Side-chain changes in a nanobody designed against a DUF2969 protein

The target is a DUF2969 domain-containing protein from Secundilactobacillus.

Target sequence: MSKKNRPVEVAIDEDNRDGKDVLVIKVKEKEVGVVTPTDDGGFAAKLFDDRPIRVKTQNEAVELLLSNYNLHH

Starting nanobody, numbered sequentially along the chain: QVQLQESGGGLVQAGESLRLSCAASGGTSSLGTMGWFRQAPGKEREFVASILLRRGFPYAMDFVKGRFTISRDNSKNTLYLQMNSLKPEDTAVYYCAAGDRSSISGLASKYDYWGQGTQVTVSS

Computed backbone of the complex, before any changes:
């Protein structure tokens, strides 16, 4: 039952973690996922404590995290 | 003091396109993000899209994805919103917003600087 209605309260922050430039995804002021560059020029999307998912672009990673967040909340 | 000036609004027919511009001036080297909000009569101000200025990462709400594209020029002092396939429900005053932090937010309260707005009216 996906709910494709109104915008979720989202923030996307630049940060540096372990020497890498990352995007931190927050929903309702809580961190829900991180997008980290990978050595092959792609990105790893990590939702909460789940295993990272590799994607090709930052946009794909952010959309993946937000889509999965909406499905679980 | 950062100042934002929007332009490009107007009256168009449904299905047509408009391109909004936002020129930023005054102390703009400190800006981390710029974006667009809109407010239709009787409704709350609504986040449309924003961009992280240093890395050029854009984010737009689902209701405009595929139709609106946020971008900036190489100088990073002018923000654009290309609006295609306009619908009557896109009618609103469109506001340019900017913040010092490198943070995209859907909350208007997180942005430090605002333009005066430009009216977009889409007739059916």
């Amino acid at each position: 039952m996906s709910k494709k209605n109104r915008p979720v309260e989202v923030a996307i922050d630049e940060d540096n973690r372990d020497g890498k430039d990352v995007l931190v995804i927050k929903v309702k002021e809580k961190e829900v996922g991180v997008v980290t560059p990978t050595d092959d020029g792609g990105f790893a999307a990590k939702l909460f404590d789940d295993r990272p998912i590799r994607v090709k672009t930052q946009n794909e990673a952010v959309e993946l995290l937000l889509s999965n967040y909406n499905l679980h909340h | 003091q950062v100042q934002l000036q929007e332009s490009g609004g107007g009256l168009v027919q449904a299905g047509e396109s408009l391109r909004l511009s936002c020129a930023a001036s005054g102390g703009t080297s400190s800006l981390g993000t710029m974006g667009w909000f809109r407010q239709a009569p009787g409704k709350e101000r609504e986040f449309v899209a924003s961009i992280l200025l240093r890395r050029g990462f854009p984010y737009a709400m689902d209701f405009v994805k595929g139709r609106f594209t946020i971008s900036r020029d190489n100088s990073k002092n002018t923000l654009y919103l290309q609006m295609n396939s306009l619908k009557p429900e896109d009618t609103a005053v469109y506001y340019c917003a900017a913040g010092d932090r490198s943070s995209i937010s859907g909350l208007a309260s997180k942005y430090d600087y605002w333009g005066q707005g430009t009216q977009v009216t889409v007739s059916s």

All structures and outcomes here are computed rather than measured, with each shift in binding reflecting how a structure prediction model rates that variant's interface.

The first variant, S105T in the nanobody's CDR3, is predicted to be neutral. Serine only grazes target V10 and A11, and threonine adds just a glancing contact with target V8. The neighboring G106 loses its backbone hydrogen bond to target V10. The starting design remains the incumbent, the best design so far.

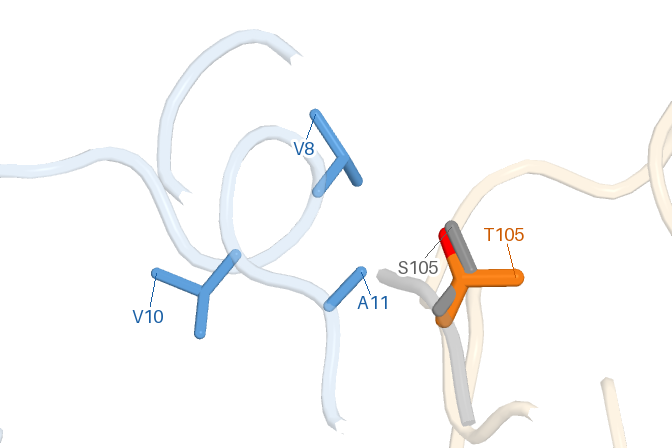
S105T beside target V8, V10 and A11, with the old side chain in gray, the new one in orange and target residues in blue. Only one of the repeated predictions is pictured each time, with dashes for its possible hydrogen bonds; the discussion ignores those that don't recur across predictions.

L107A, also in CDR3, is predicted to be tolerated. Leucine rests against target E9, whereas the shorter alanine merely brushes target V8. The leucine contact therefore seems to contribute little, but removing it offers no advantage, and L107 stays.

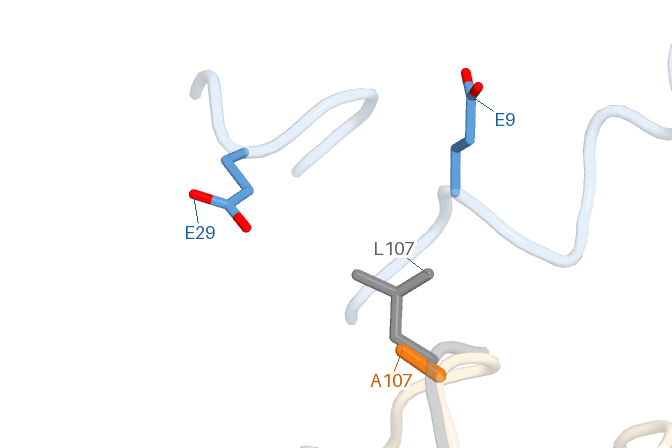
L107A with target E9 and E29.

R54S+S102P leaves predicted binding about the same and is not adopted. In CDR2, R54 gives up its salt bridge to target E14. In CDR3, proline drops the serine's side-chain hydrogen bond to E14 but preserves the packing and the backbone hydrogen bond. Neither lost interaction appears essential, although one change could be masking the other.

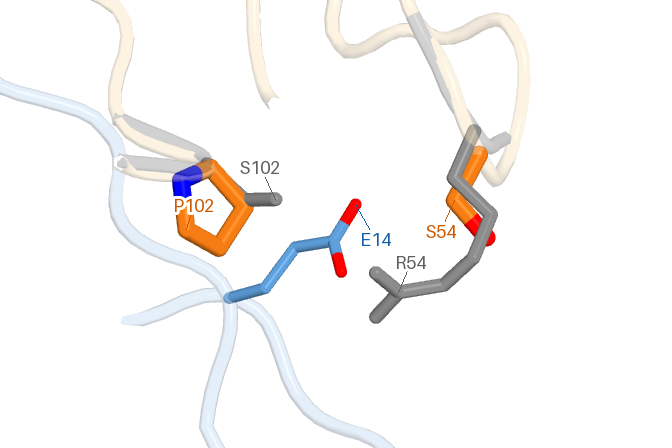
R54S+S102P with target E14.

G106L in CDR3 gives a predicted gain. Glycine offers only a backbone hydrogen bond to target V10; leucine keeps that bond and lays a hydrophobic side chain against the valine. Covering this nonpolar surface probably explains the gain, even though the nanobody's Y59 loses contact with V10. This variant becomes the incumbent.

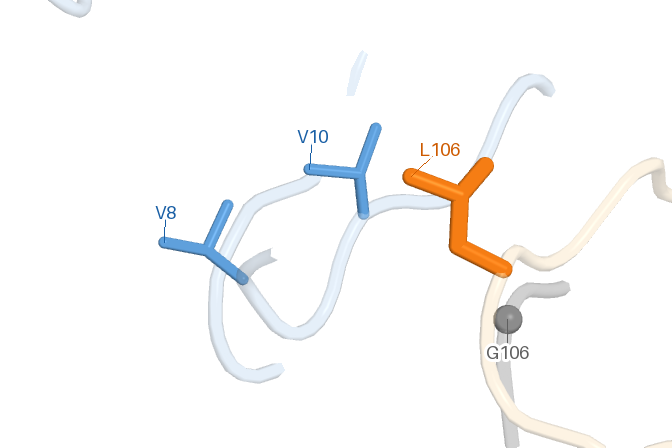
G106L with target V8 and V10.

F57I+S103K is predicted to bind much more weakly. The ring of F57 in CDR2 spans target I12, L23, Q58, N59 and V62, of which isoleucine reaches only L23. In CDR3, lysine replaces the hydrogen bond from S103 to target D13 with packing against A11 and D13 and a salt bridge to E29. Either change could be responsible, and both are discarded.

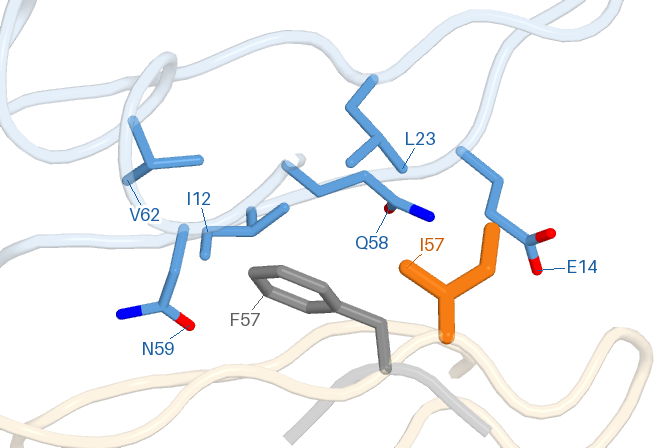
The F57I change with target I12, E14, L23, Q58, N59 and V62.

The CDR3 change R101V is predicted to be neutral. Arginine forms a salt bridge with target D13 but also lies near the positive target K26, while valine makes no lasting contact. Losing an attraction and a repulsion together may roughly cancel out. The incumbent keeps R101.

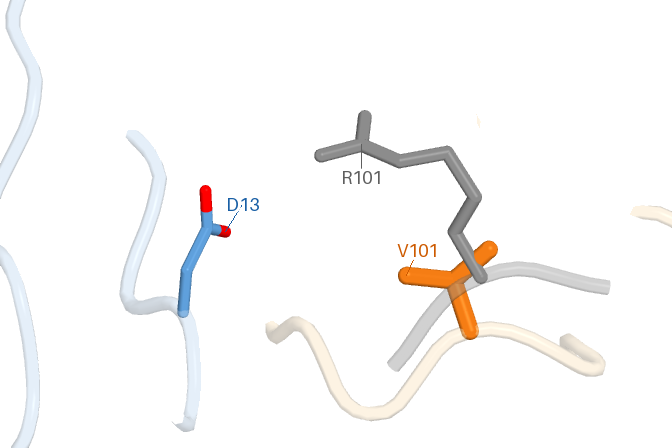
R101V with target D13.

With L52T in CDR2, predicted binding is weaker. Threonine retains leucine's contact with target E14 and adds a hydrogen bond to it, but the nearby nanobody residue R55 loses its E14 salt bridge and its contact with target L23. Leucine's shape may support the surrounding interface better than an extra polar bond does, and it is retained.

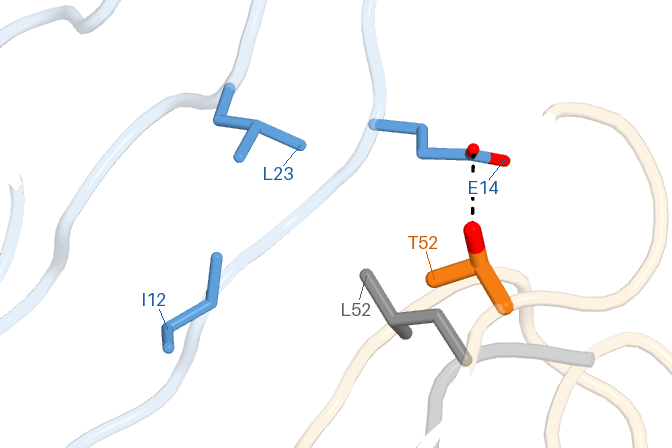
L52T with target I12, E14 and L23.

Y59F+S102N is predicted to be tolerated, without displacing the incumbent. In CDR2, phenylalanine covers target I12, V62 and L66 just as tyrosine does, suggesting that this hydrophobic patch needs the ring more than the hydroxyl. Asparagine at 102 loses serine's side-chain hydrogen bond to target E14 while keeping the backbone bond and the packing.

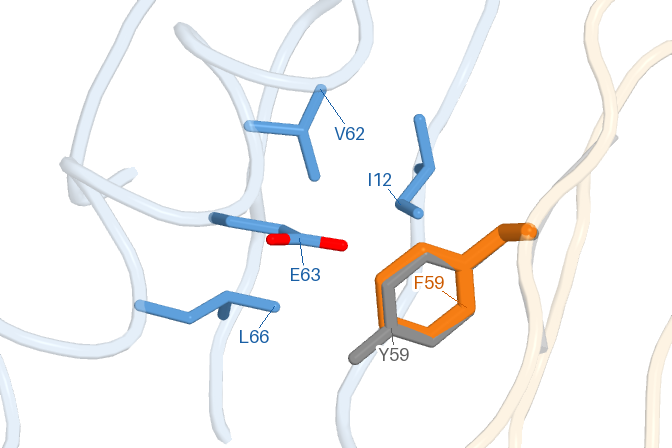
The Y59F change with target I12, V62, E63 and L66.

S103D produces a large predicted loss and is rejected. Serine hydrogen-bonds to target D13, whereas aspartate lies against it with no such bond and brings a like charge. The nanobody's F57 also loses contact with target I12. The missing hydroxyl is a likely cause, perhaps compounded by repulsion.

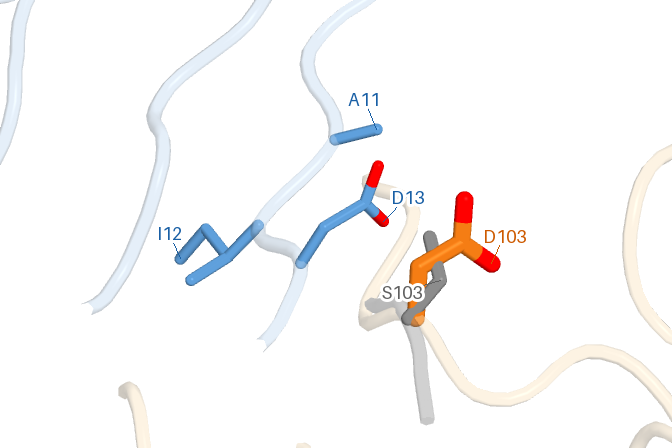
S103D with target A11, I12 and D13.

I104V in CDR3 is predicted to be deleterious, so isoleucine stays. Both residues make a backbone hydrogen bond with target I12, and valine even adds packing against it. The contacts do not explain this loss.

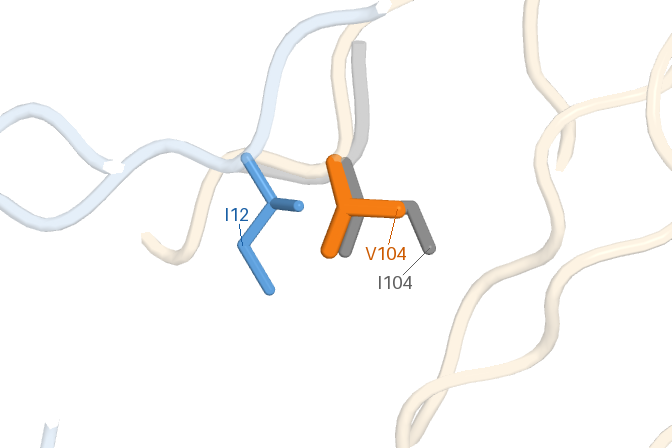
I104V with target I12.

Predicted binding also falls with the CDR3 change K110Y. Lysine forms a salt bridge with target E29, and tyrosine finds no stable partner on the target. A long, positive side chain appears to suit this acidic loop residue, and the incumbent keeps it.

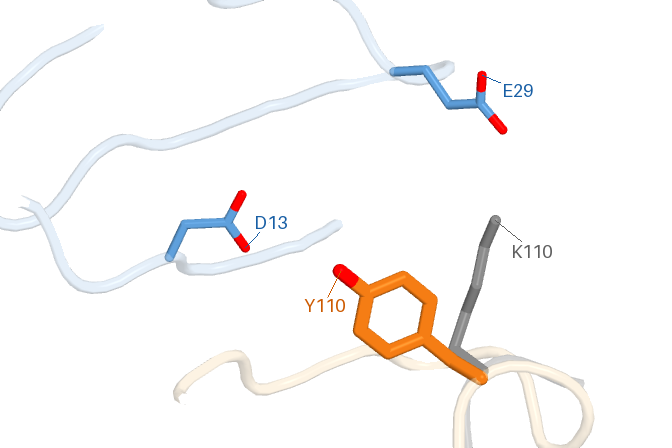
K110Y with target D13 and E29.

G32R+S102A is predicted to be advantageous. Position 32, in CDR1, has no persistent target contact as either glycine or arginine. Alanine at 102 gives up the side-chain hydrogen bond to target E14 but maintains the backbone bond and the packing. These contacts offer no clear reason for the gain, and neither change can be credited alone. Both enter the incumbent, joining G106L.

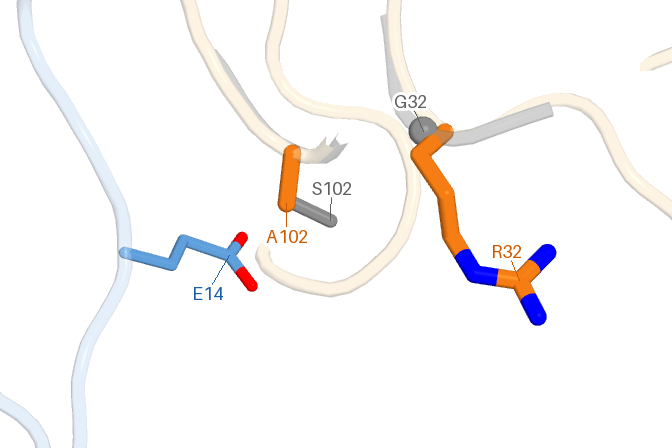
G32R+S102A with target E14.

For S103P, predicted binding is far weaker. Proline touches target D13 but cannot reproduce serine's hydrogen bond, and its ring restricts the backbone. New salt bridges from the nanobody's R32 to target D13 and R55 to target D21 accompany the loss of others. Since proline is uncharged, repulsion alone is unlikely to explain this position's sensitivity. S103 remains.

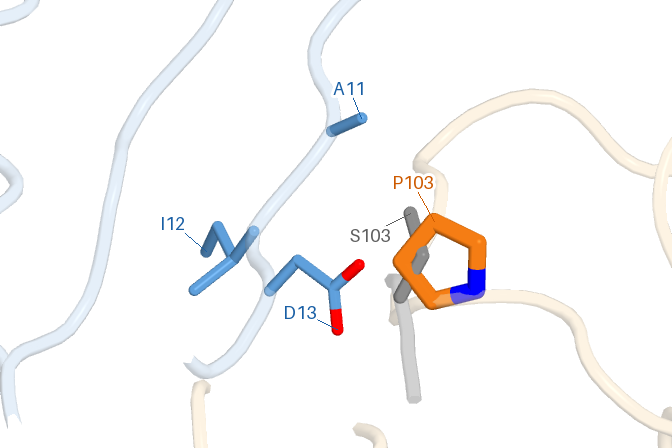
S103P with target A11, I12 and D13.

I104Q is predicted to be damaging and is set aside. Glutamine preserves the backbone bond to target I12, adds packing there and hydrogen-bonds to target Q58, while the nanobody's R55 disengages from target E14. As with valine, added contacts bring no benefit. Isoleucine may help shape CDR3 in a way that neither replacement matches.

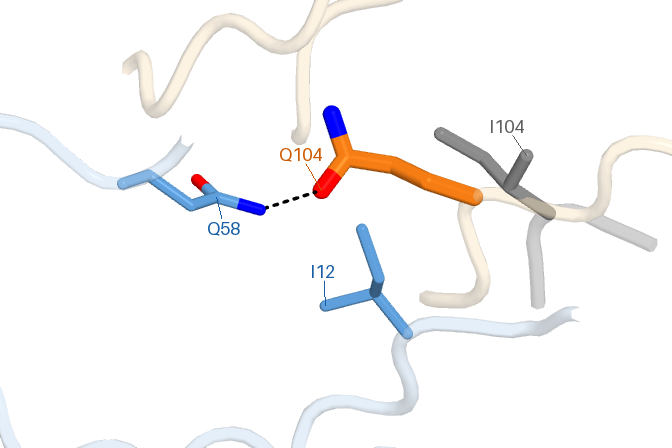
I104Q with target I12 and Q58.

L52Y brings a large predicted loss. Where leucine meets only target E14, tyrosine also reaches I12 and L23 and hydrogen-bonds to the I12 backbone. Meanwhile, the nanobody's F57 loses target I12 and its R55 loses target L23. The ring seems to take over its neighbors' contacts. Given the threonine result as well, leucine appears the best fit for this space, and it stays.

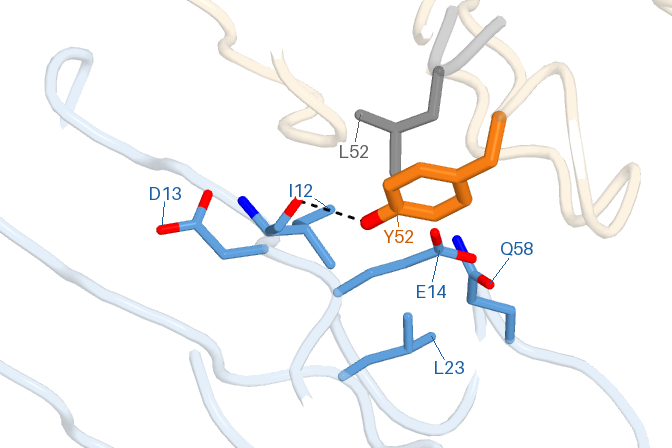
L52Y with target I12, D13, E14, L23 and Q58.

The variant A102Q is predicted to bind more weakly than the incumbent. Glutamine makes the same backbone bond and packing contact with target E14 as alanine, but the nanobody's F57 loses target I12 and its R55 loses target L23. Proline and asparagine were tolerated here in paired changes, so glutamine's greater length may be what unsettles the interface. Alanine is kept.

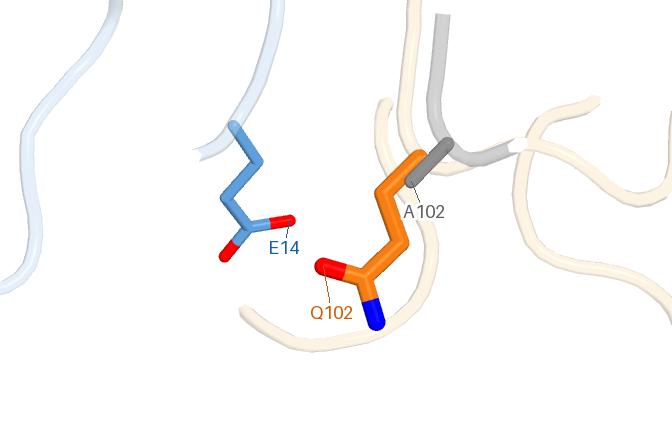
A102Q with target E14.

R55T in CDR2 is predicted to be beneficial. Arginine lies against target E14, D21 and L23, with a salt bridge to E14 and a hydrogen bond to the V22 backbone; threonine only skims E14. Lost contacts cannot readily explain a gain, but the arginine has switched partners repeatedly between variants, and a compact residue may let the loop settle more consistently. The incumbent takes on R55T.

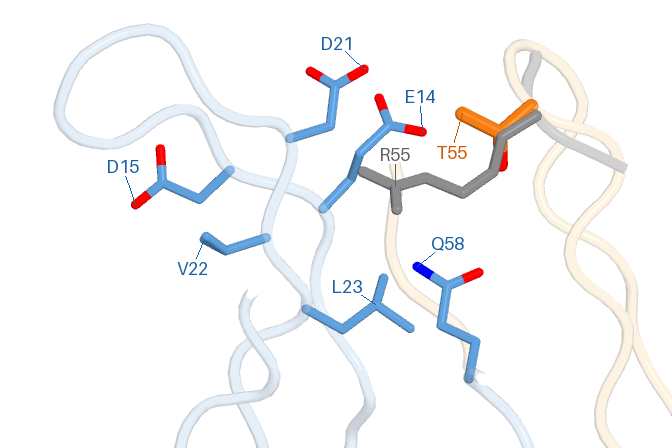
R55T with target E14, D15, D21, V22, L23 and Q58.

With T55W, the predicted loss is large. In place of threonine's faint touch on target E14, tryptophan spreads over E14, D21, V22, L23 and P37. However, the nanobody's F57 and P58 lose their contacts with target N59, and its Y59 leaves target L66. Bulk at 55 probably pulls CDR2 out of position on the target helix, so threonine is retained.

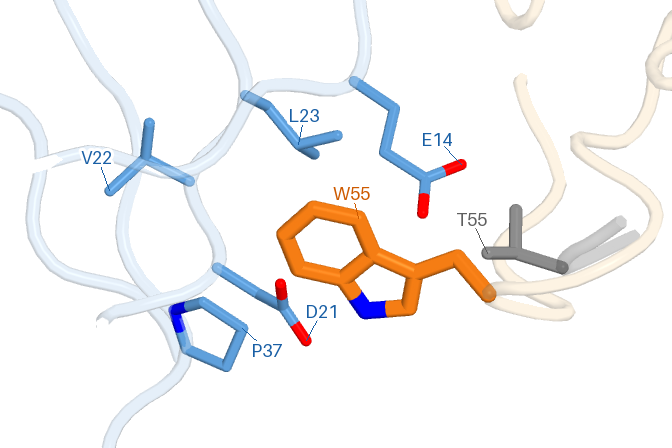
T55W with target E14, D21, V22, L23 and P37.

S103W is predicted to be strongly deleterious and is not kept. Tryptophan leans against target D13 without serine's hydrogen bond. Acidic, cyclic and aromatic replacements all lose that bond and all fare badly, as does the pair containing lysine, which points to a need for a small hydrogen-bond donor.

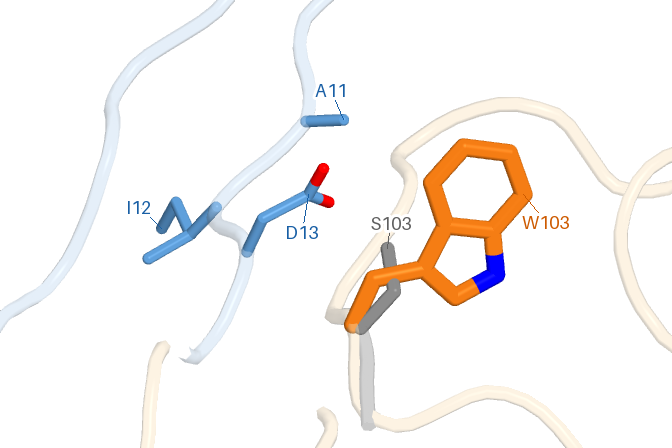
S103W with target A11, I12 and D13.

The best design overall carries G32R+R55T+S102A+G106L. Its interface is modelled with confidence, and it is predicted to bind much more tightly than the starting nanobody.

Final sequence: QVQLQESGGGLVQAGESLRLSCAASGGTSSLRTMGWFRQAPGKEREFVASILLRTGFPYAMDFVKGRFTISRDNSKNTLYLQMNSLKPEDTAVYYCAAGDRASISLLASKYDYWGQGTQVTVSS

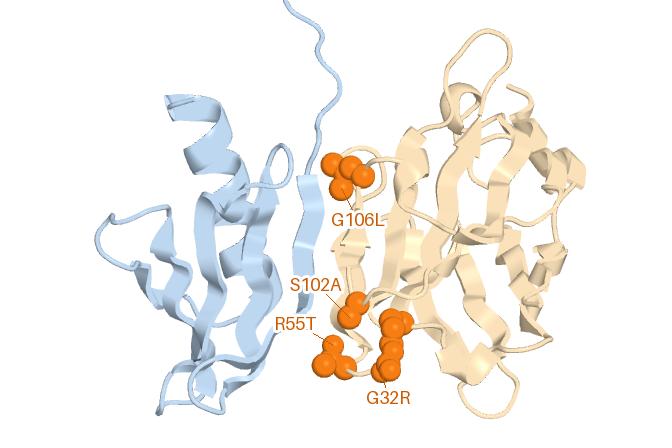
The final complex, with the target in pale blue, the nanobody in pale orange and side chains that differ from the start as orange spheres.

The predictions favor a binder whose CDR3 runs along the target strand, with backbone hydrogen bonds from positions 102, 104 and 106 to target E14, I12 and V10. The preferred side chains are compact at 102, serine at 103 to bond with target D13, isoleucine at 104, and leucine at 106 to cover target V10. Lysine at 110 supplies a useful salt bridge to target E29. Positions 101, 105 and 107 appear more forgiving, and arginine at 32 is supported only together with alanine at 102.

In CDR2, the predictions favor leucine at 52, a small residue such as threonine at 55, and aromatic rings at 57 and 59 over the hydrophobic surface formed by target I12, L23, V62 and L66, although F57 was never changed alone. The final model also has salt bridges from the nanobody's R54 to target E14 and D21, and from framework K65 to target E63. The changes to avoid are replacing S103, I104 or K110, lengthening 102 to glutamine, and placing large rings at 52 or 55, where extra contacts appear to come at the expense of their neighbors.